# Reading a minibinder's interface with Ribonuclease 3

The target is Ribonuclease 3, an enzyme that cuts double-stranded RNA. The site lies across its helices and mixes hydrophobic side chains with polar and charged ones. The binder is a helical miniprotein of 76 residues.

Target sequence: MPHINSHTEQYISKLQDTLNYKFKNIDTLKEALTHSSYANESKNKKIKYNERLEFLGDSVLSLVISEYIFLKYKHLPEGELTKVRANVVCEASLAAQGRQIDIGQYLFLGRGEEFTGGRHRESILADAFEAVIGAIYIDGGIEKAKAFILSHFLESIDLATKGTLFRDYKTHLQELLQSKTSQKISYNVVKEHGPDHNKSFDVEVLIGDKVIGRGSGKSKKEAEQRAAEEAIKRG

Starting binder: MSEAERRLIAEAIRLGRVAKAQGEKSMEVRRLKFDLAVLVFKLADAETEEDKRRYARQLRETIAALRRVLRRDAAQ

Nothing here is measured: all structures and outcomes are computed predictions. Each round mutates the parent, meaning the best design so far.

## Round 1: G16→S, K33→E, F41→D

Q: Is the variant with G16→S, K33→E and F41→D a stronger binder than the parent?

A: No, it is predicted to be far weaker. In the parent, G16 on helix 1 grazes target F55. On helix 2, K33 forms a salt bridge with target D58, and F41 rests against target L53 and I138. The variant has no reliable placement on the target. Putting an acid opposite target D58 is a plausible cause, but the three effects cannot be separated. The starting design remains the parent.

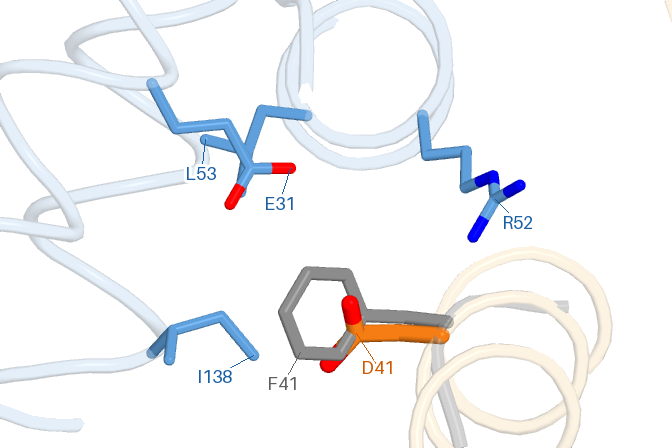
F41→D laid onto the parent's pose, with the old side chain gray, the new one orange, and target E31, R52, L53 and I138 blue. Here and below, any dashes link polar atoms that lie close in one sampled model; some don't hold up in repeat predictions, and the text doesn't count them.

## Round 2: E24→Y

Q: Could E24→Y boost binding to the target?

A: No, predicted binding falls. The binder's loop residue E24 hydrogen-bonds to target S62 and has a backbone hydrogen bond with target R85, though it lies near the like-charged target D58. Tyrosine trades these for a hydrogen bond to D58, and contacts shift along helix 2. The original bonds may be worth more than relief from repulsion.

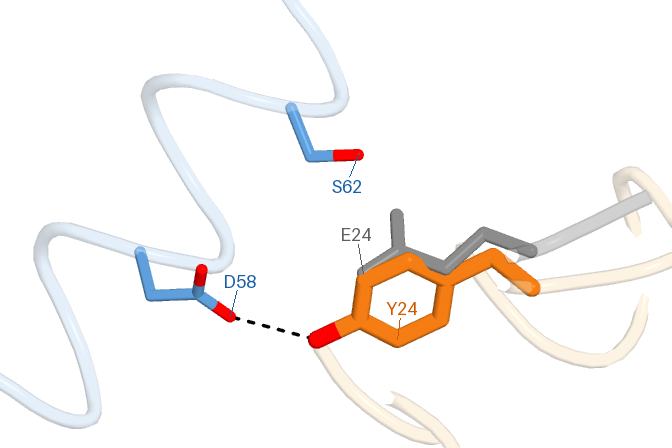
E24→Y beside target D58 and S62.

## Round 3: E24→Q

Q: In which direction does E24→Q push binding?

A: Downward, by the prediction. Glutamine keeps glutamate's shape without the charge that faces target D58, yet no dependable bound arrangement emerges. Perhaps the carboxylate is the better partner for target S62.

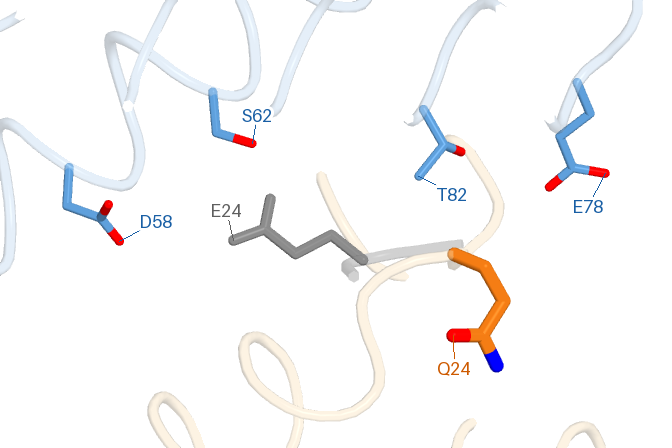
E24→Q with target D58, S62, E78 and T82.

## Round 4: K20→R, F34→Y, A37→V

Q: Do K20→R, F34→Y and A37→V reduce the binder's affinity?

A: Yes, predicted affinity drops sharply. In the parent, K20 on helix 1 pairs with target D58. On helix 2, F34 nestles among target S59, V60, L63 and Y137, while A37 meets target F55 and L56. Each replacement is larger, so crowding is possible, but the variant's placement is uncertain and no single mutation can be blamed.

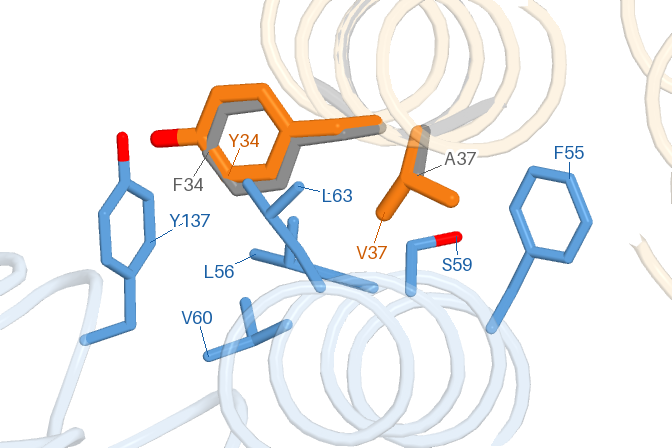
F34→Y and A37→V laid onto the parent's pose, with target F55, L56, S59, V60, L63 and Y137.

## Round 5: L36→F

Q: Does binding survive L36→F intact?

A: No, it is predicted to weaken greatly. The binder's L36, on helix 2, only brushes target F55. Phenylalanine could in principle pair with that ring, but the variant finds no convincing fit. There may be too little room for a rigid aromatic group.

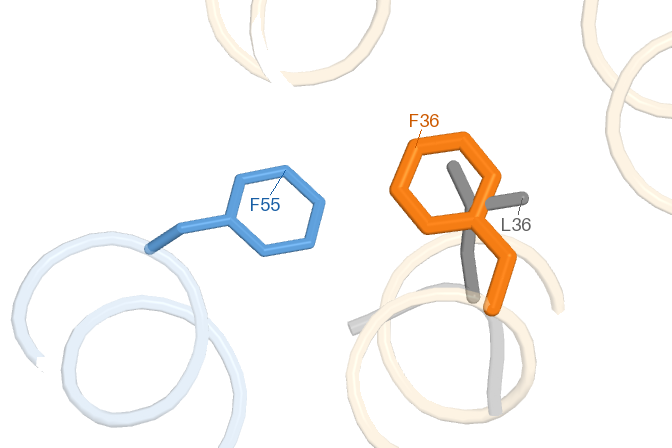
L36→F next to target F55.

## Round 6: G16→I, K25→N, R30→Q

Q: Is the variant with G16→I, K25→N and R30→Q a stronger binder than the parent?

A: No, it is modelled as much weaker. The parent's G16 skims target F55, its loop residue K25 skims target E78, and its R30 on helix 2 leans on and hydrogen-bonds to target S66. The new contacts cannot be trusted. Added bulk at position 16 or a lost bond at 30 could contribute, but neither is isolated.

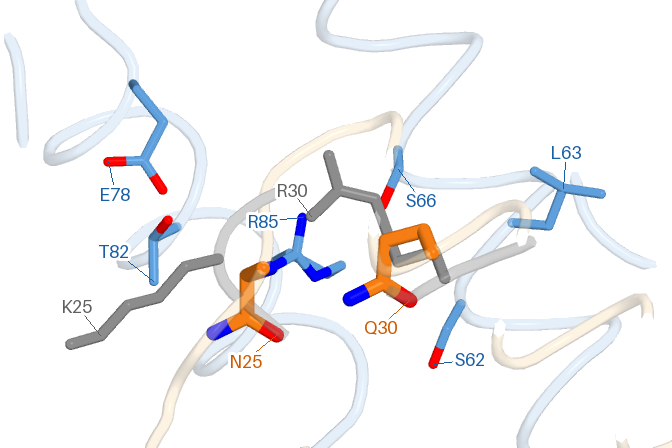
R30→Q and K25→N with target S62, L63, S66, E78 and R85.

## Round 7: F34→N

Q: Could F34→N strengthen the binder's hold?

A: No, it is expected to loosen it severely. The mutation removes the ring that lies against target S59, V60, L63 and Y137, and leaves the complex poorly defined. Small, polar asparagine probably cannot cover this largely hydrophobic patch.

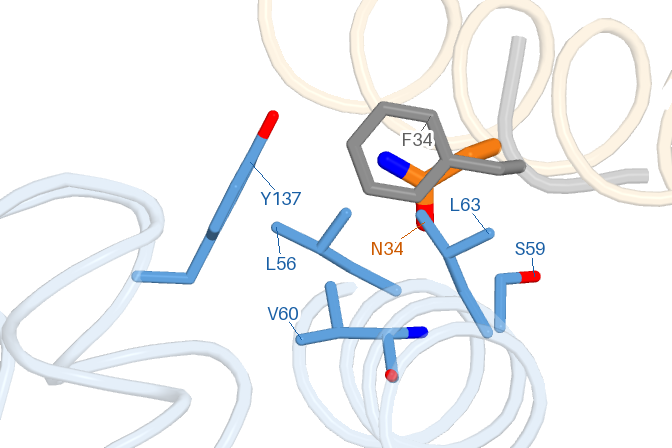
F34→N among target L56, S59, V60, L63 and Y137.

## Round 8: V40→L

Q: In which direction does V40→L push binding?

A: Steeply downward, as computed. The binder's V40, on helix 2, sits against target F55, whereas the leucine variant cannot be placed with confidence. Both residues are hydrophobic, which suggests that leucine's length or shape is the trouble.

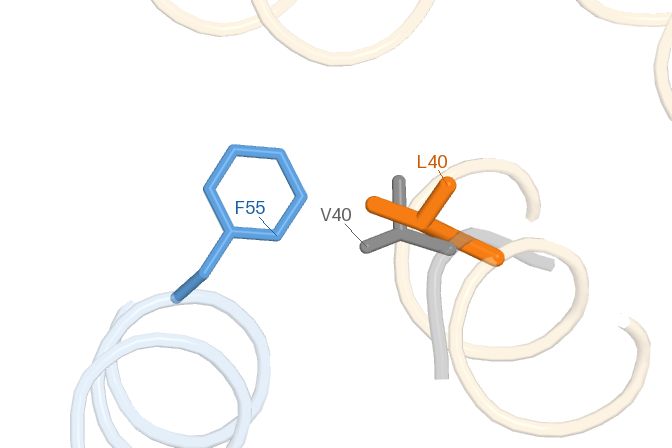
V40→L beside target F55.

## Round 9: E24→R

Q: Does E24→R reduce the binder's affinity?

A: Yes, modelled affinity decreases. Arginine looks complementary to target D58, but there is no reliable structure to show such a pairing. As with tyrosine and glutamine, disturbing the loop's bonds to target S62 and R85 may outweigh any benefit. The starting design is still the parent.

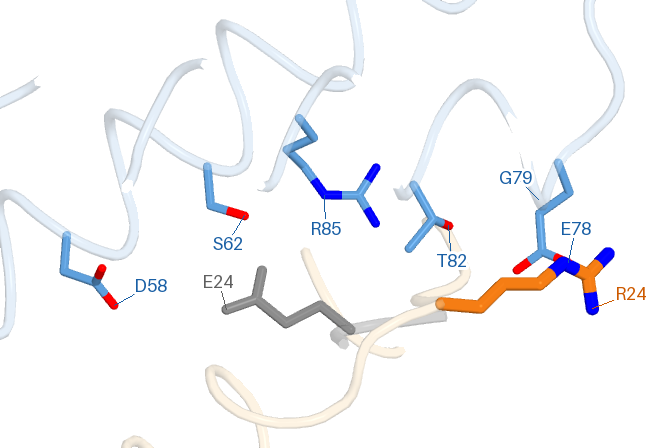
E24→R laid onto the parent's pose, near target D58, S62, E78, T82 and R85.

## Round 10: R30→V

Q: Does binding survive R30→V intact?

A: Yes, and it is predicted to improve greatly. The binder's R30 hydrogen-bonds to target S66 but holds a positive charge near target R85. Valine instead tucks against target S62, L63 and S66. Elsewhere, binder M27 meets target S66, binder K33 meets target S59, and binder D45 gains a salt bridge to target R52. Less repulsion and closer packing probably both help. This variant becomes the parent.

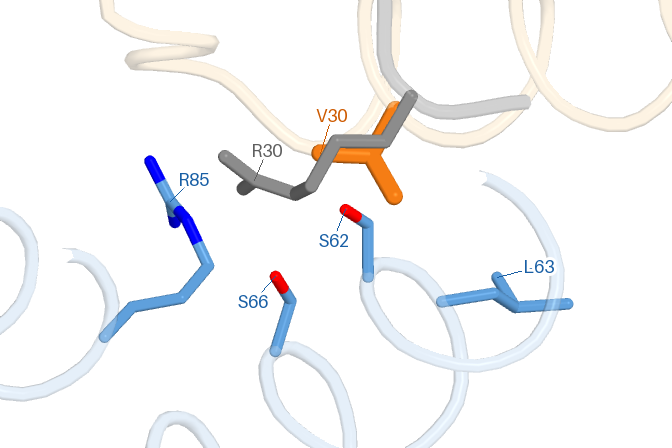
R30→V with target S62, L63, S66 and R85.

## Round 11: D45→Q

Q: Is the D45→Q variant a stronger binder than the parent?

A: No, the two are predicted to be about equivalent. The binder's D45, on helix 2, forms salt bridges with target K48 and R52, while glutamine scarcely reaches K48. Those bridges appear to add little, as is common when water competes for the charges. The parent is kept.

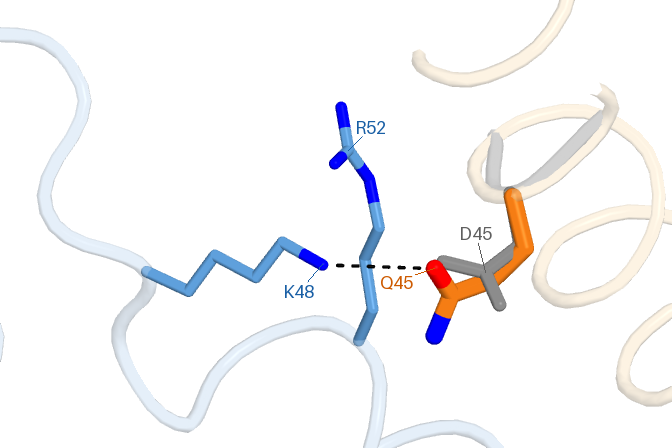
D45→Q near target K48 and R52.

## Round 12: I13→V, E24→K, A37→R

Q: Could I13→V, E24→K and A37→R boost binding?

A: No, computed binding falls a long way, and the variant has no clear seat on the target. I13→V shortens a helix 1 side chain that touches target F55, and E24→K replaces the loop's partner for target S62. A37→R puts a long, charged group where a methyl meets target F55 and L56. That seems especially hard to accommodate, though any of the three could contribute.

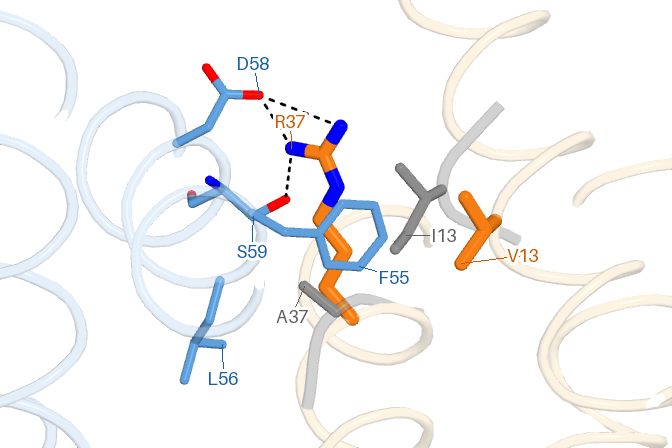
A37→R and I13→V with target F55, L56, D58 and S59.

## Round 13: D35→R, F41→E, D45→Q

Q: In which direction do D35→R, F41→E and D45→Q push binding?

A: Upward, according to the prediction. All three lie on helix 2. The parent's F41 lies against target R52, L53, L56 and I138; glutamate keeps the I138 contact and forms a salt bridge with R52. Binder V40 now touches target R52 too. Binder position 45 gives up its salt bridges, and position 35 has no lasting target contact before or after.

The new charge pair is an appealing explanation, but no variant tests it alone. All three mutations pass into the new parent.

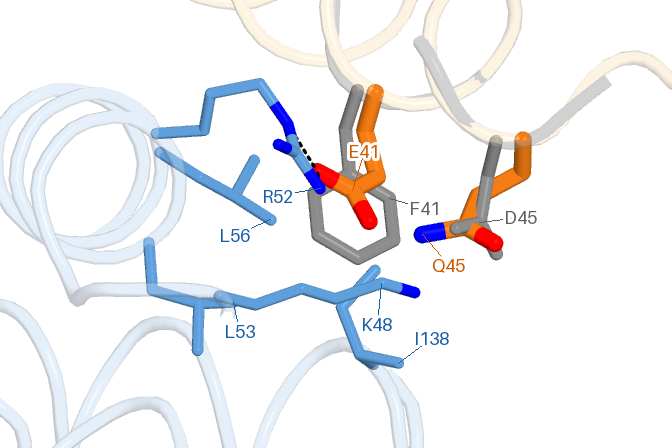
F41→E and D45→Q with target K48, R52, L53, L56 and I138.

## Round 14: R17→Q, E24→H, L36→T

Q: Do R17→Q, E24→H and L36→T reduce the binder's affinity?

A: No, predicted affinity seems steady. On helix 1, R17→Q removes a salt bridge to target E51. Binder H24 rests against target S62 in place of a hydrogen bond and keeps the backbone bond with target R85. Binder T36 touches target F55, as L36 does in this parent. The changes may each be mild, or they may cancel. None is carried forward.

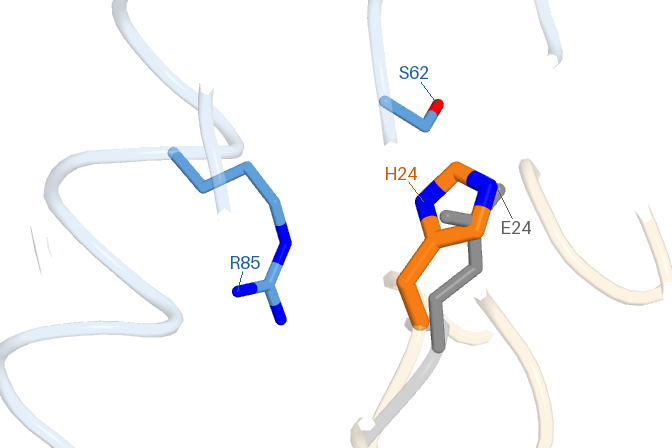
E24→H beside target S62 and R85.

## Round 15: L59→I

Q: Does binding survive L59→I intact?

A: Yes, and modelled binding improves. Binder position 59 is on helix 3, where neither side chain keeps contact with the target, so the contacts do not explain the gain. The mutation is retained.

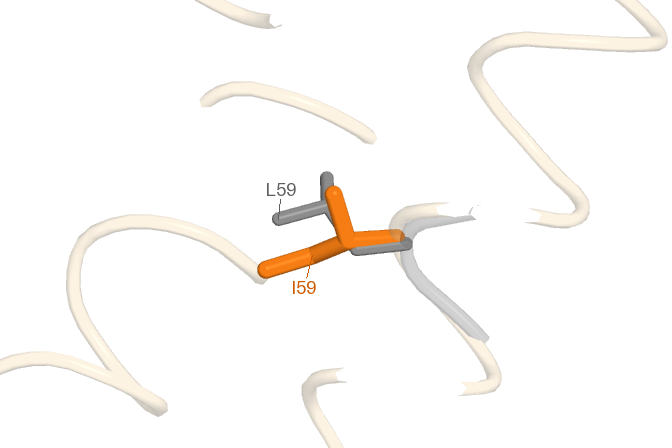
L59→I, with no target residue close enough to draw.

## The resulting design

The best design is the round 15 variant, carrying R30→V, D35→R, F41→E, D45→Q and L59→I. It ranks far above the start in predicted binding, and its interface is modelled with confidence.

Final binder: MSEAERRLIAEAIRLGRVAKAQGEKSMEVVRLKFRLAVLVEKLAQAETEEDKRRYARQIRETIAALRRVLRRDAAQ

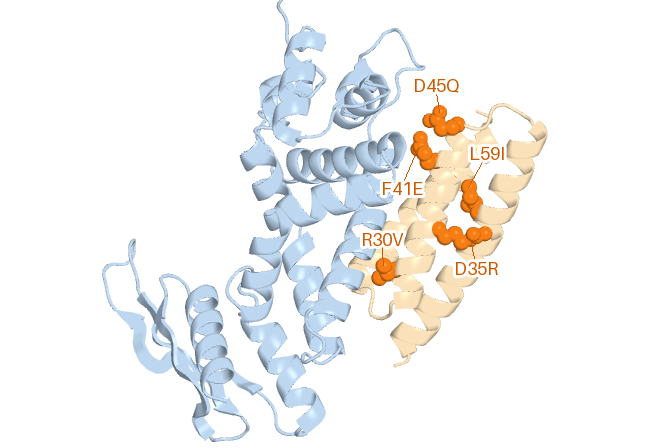
The whole final complex, with the target pale blue, the binder pale orange, and side chains that differ from the start as orange spheres.

## What this target wants

The predictions favor a closely fitted hydrophobic face on helix 2. Binder V30 meets target S62 and L63, and the binder's aromatic F34 covers the patch around target V60 and Y137. Binder L36, A37 and V40 join I13 of helix 1 around target F55.

Around that face, the favored design pairs charges: binder K20 and K33 with target D58, K20 also with target E130, and binder E41 with target R52, although none is tested alone. Salt bridges from binder position 45, and possibly 17, appear dispensable. In the loop, glutamate is favored at position 24, with histidine tolerated in one combination; both keep the backbone bond with target R85.

On the binder, the predictions argue against a positive charge at 30, a small polar residue at 34, and tyrosine, glutamine or arginine at 24. They also discourage extra bulk facing target F55, clearly at binder positions 36 and 40, and tentatively at 16 and 37, which change only alongside other mutations.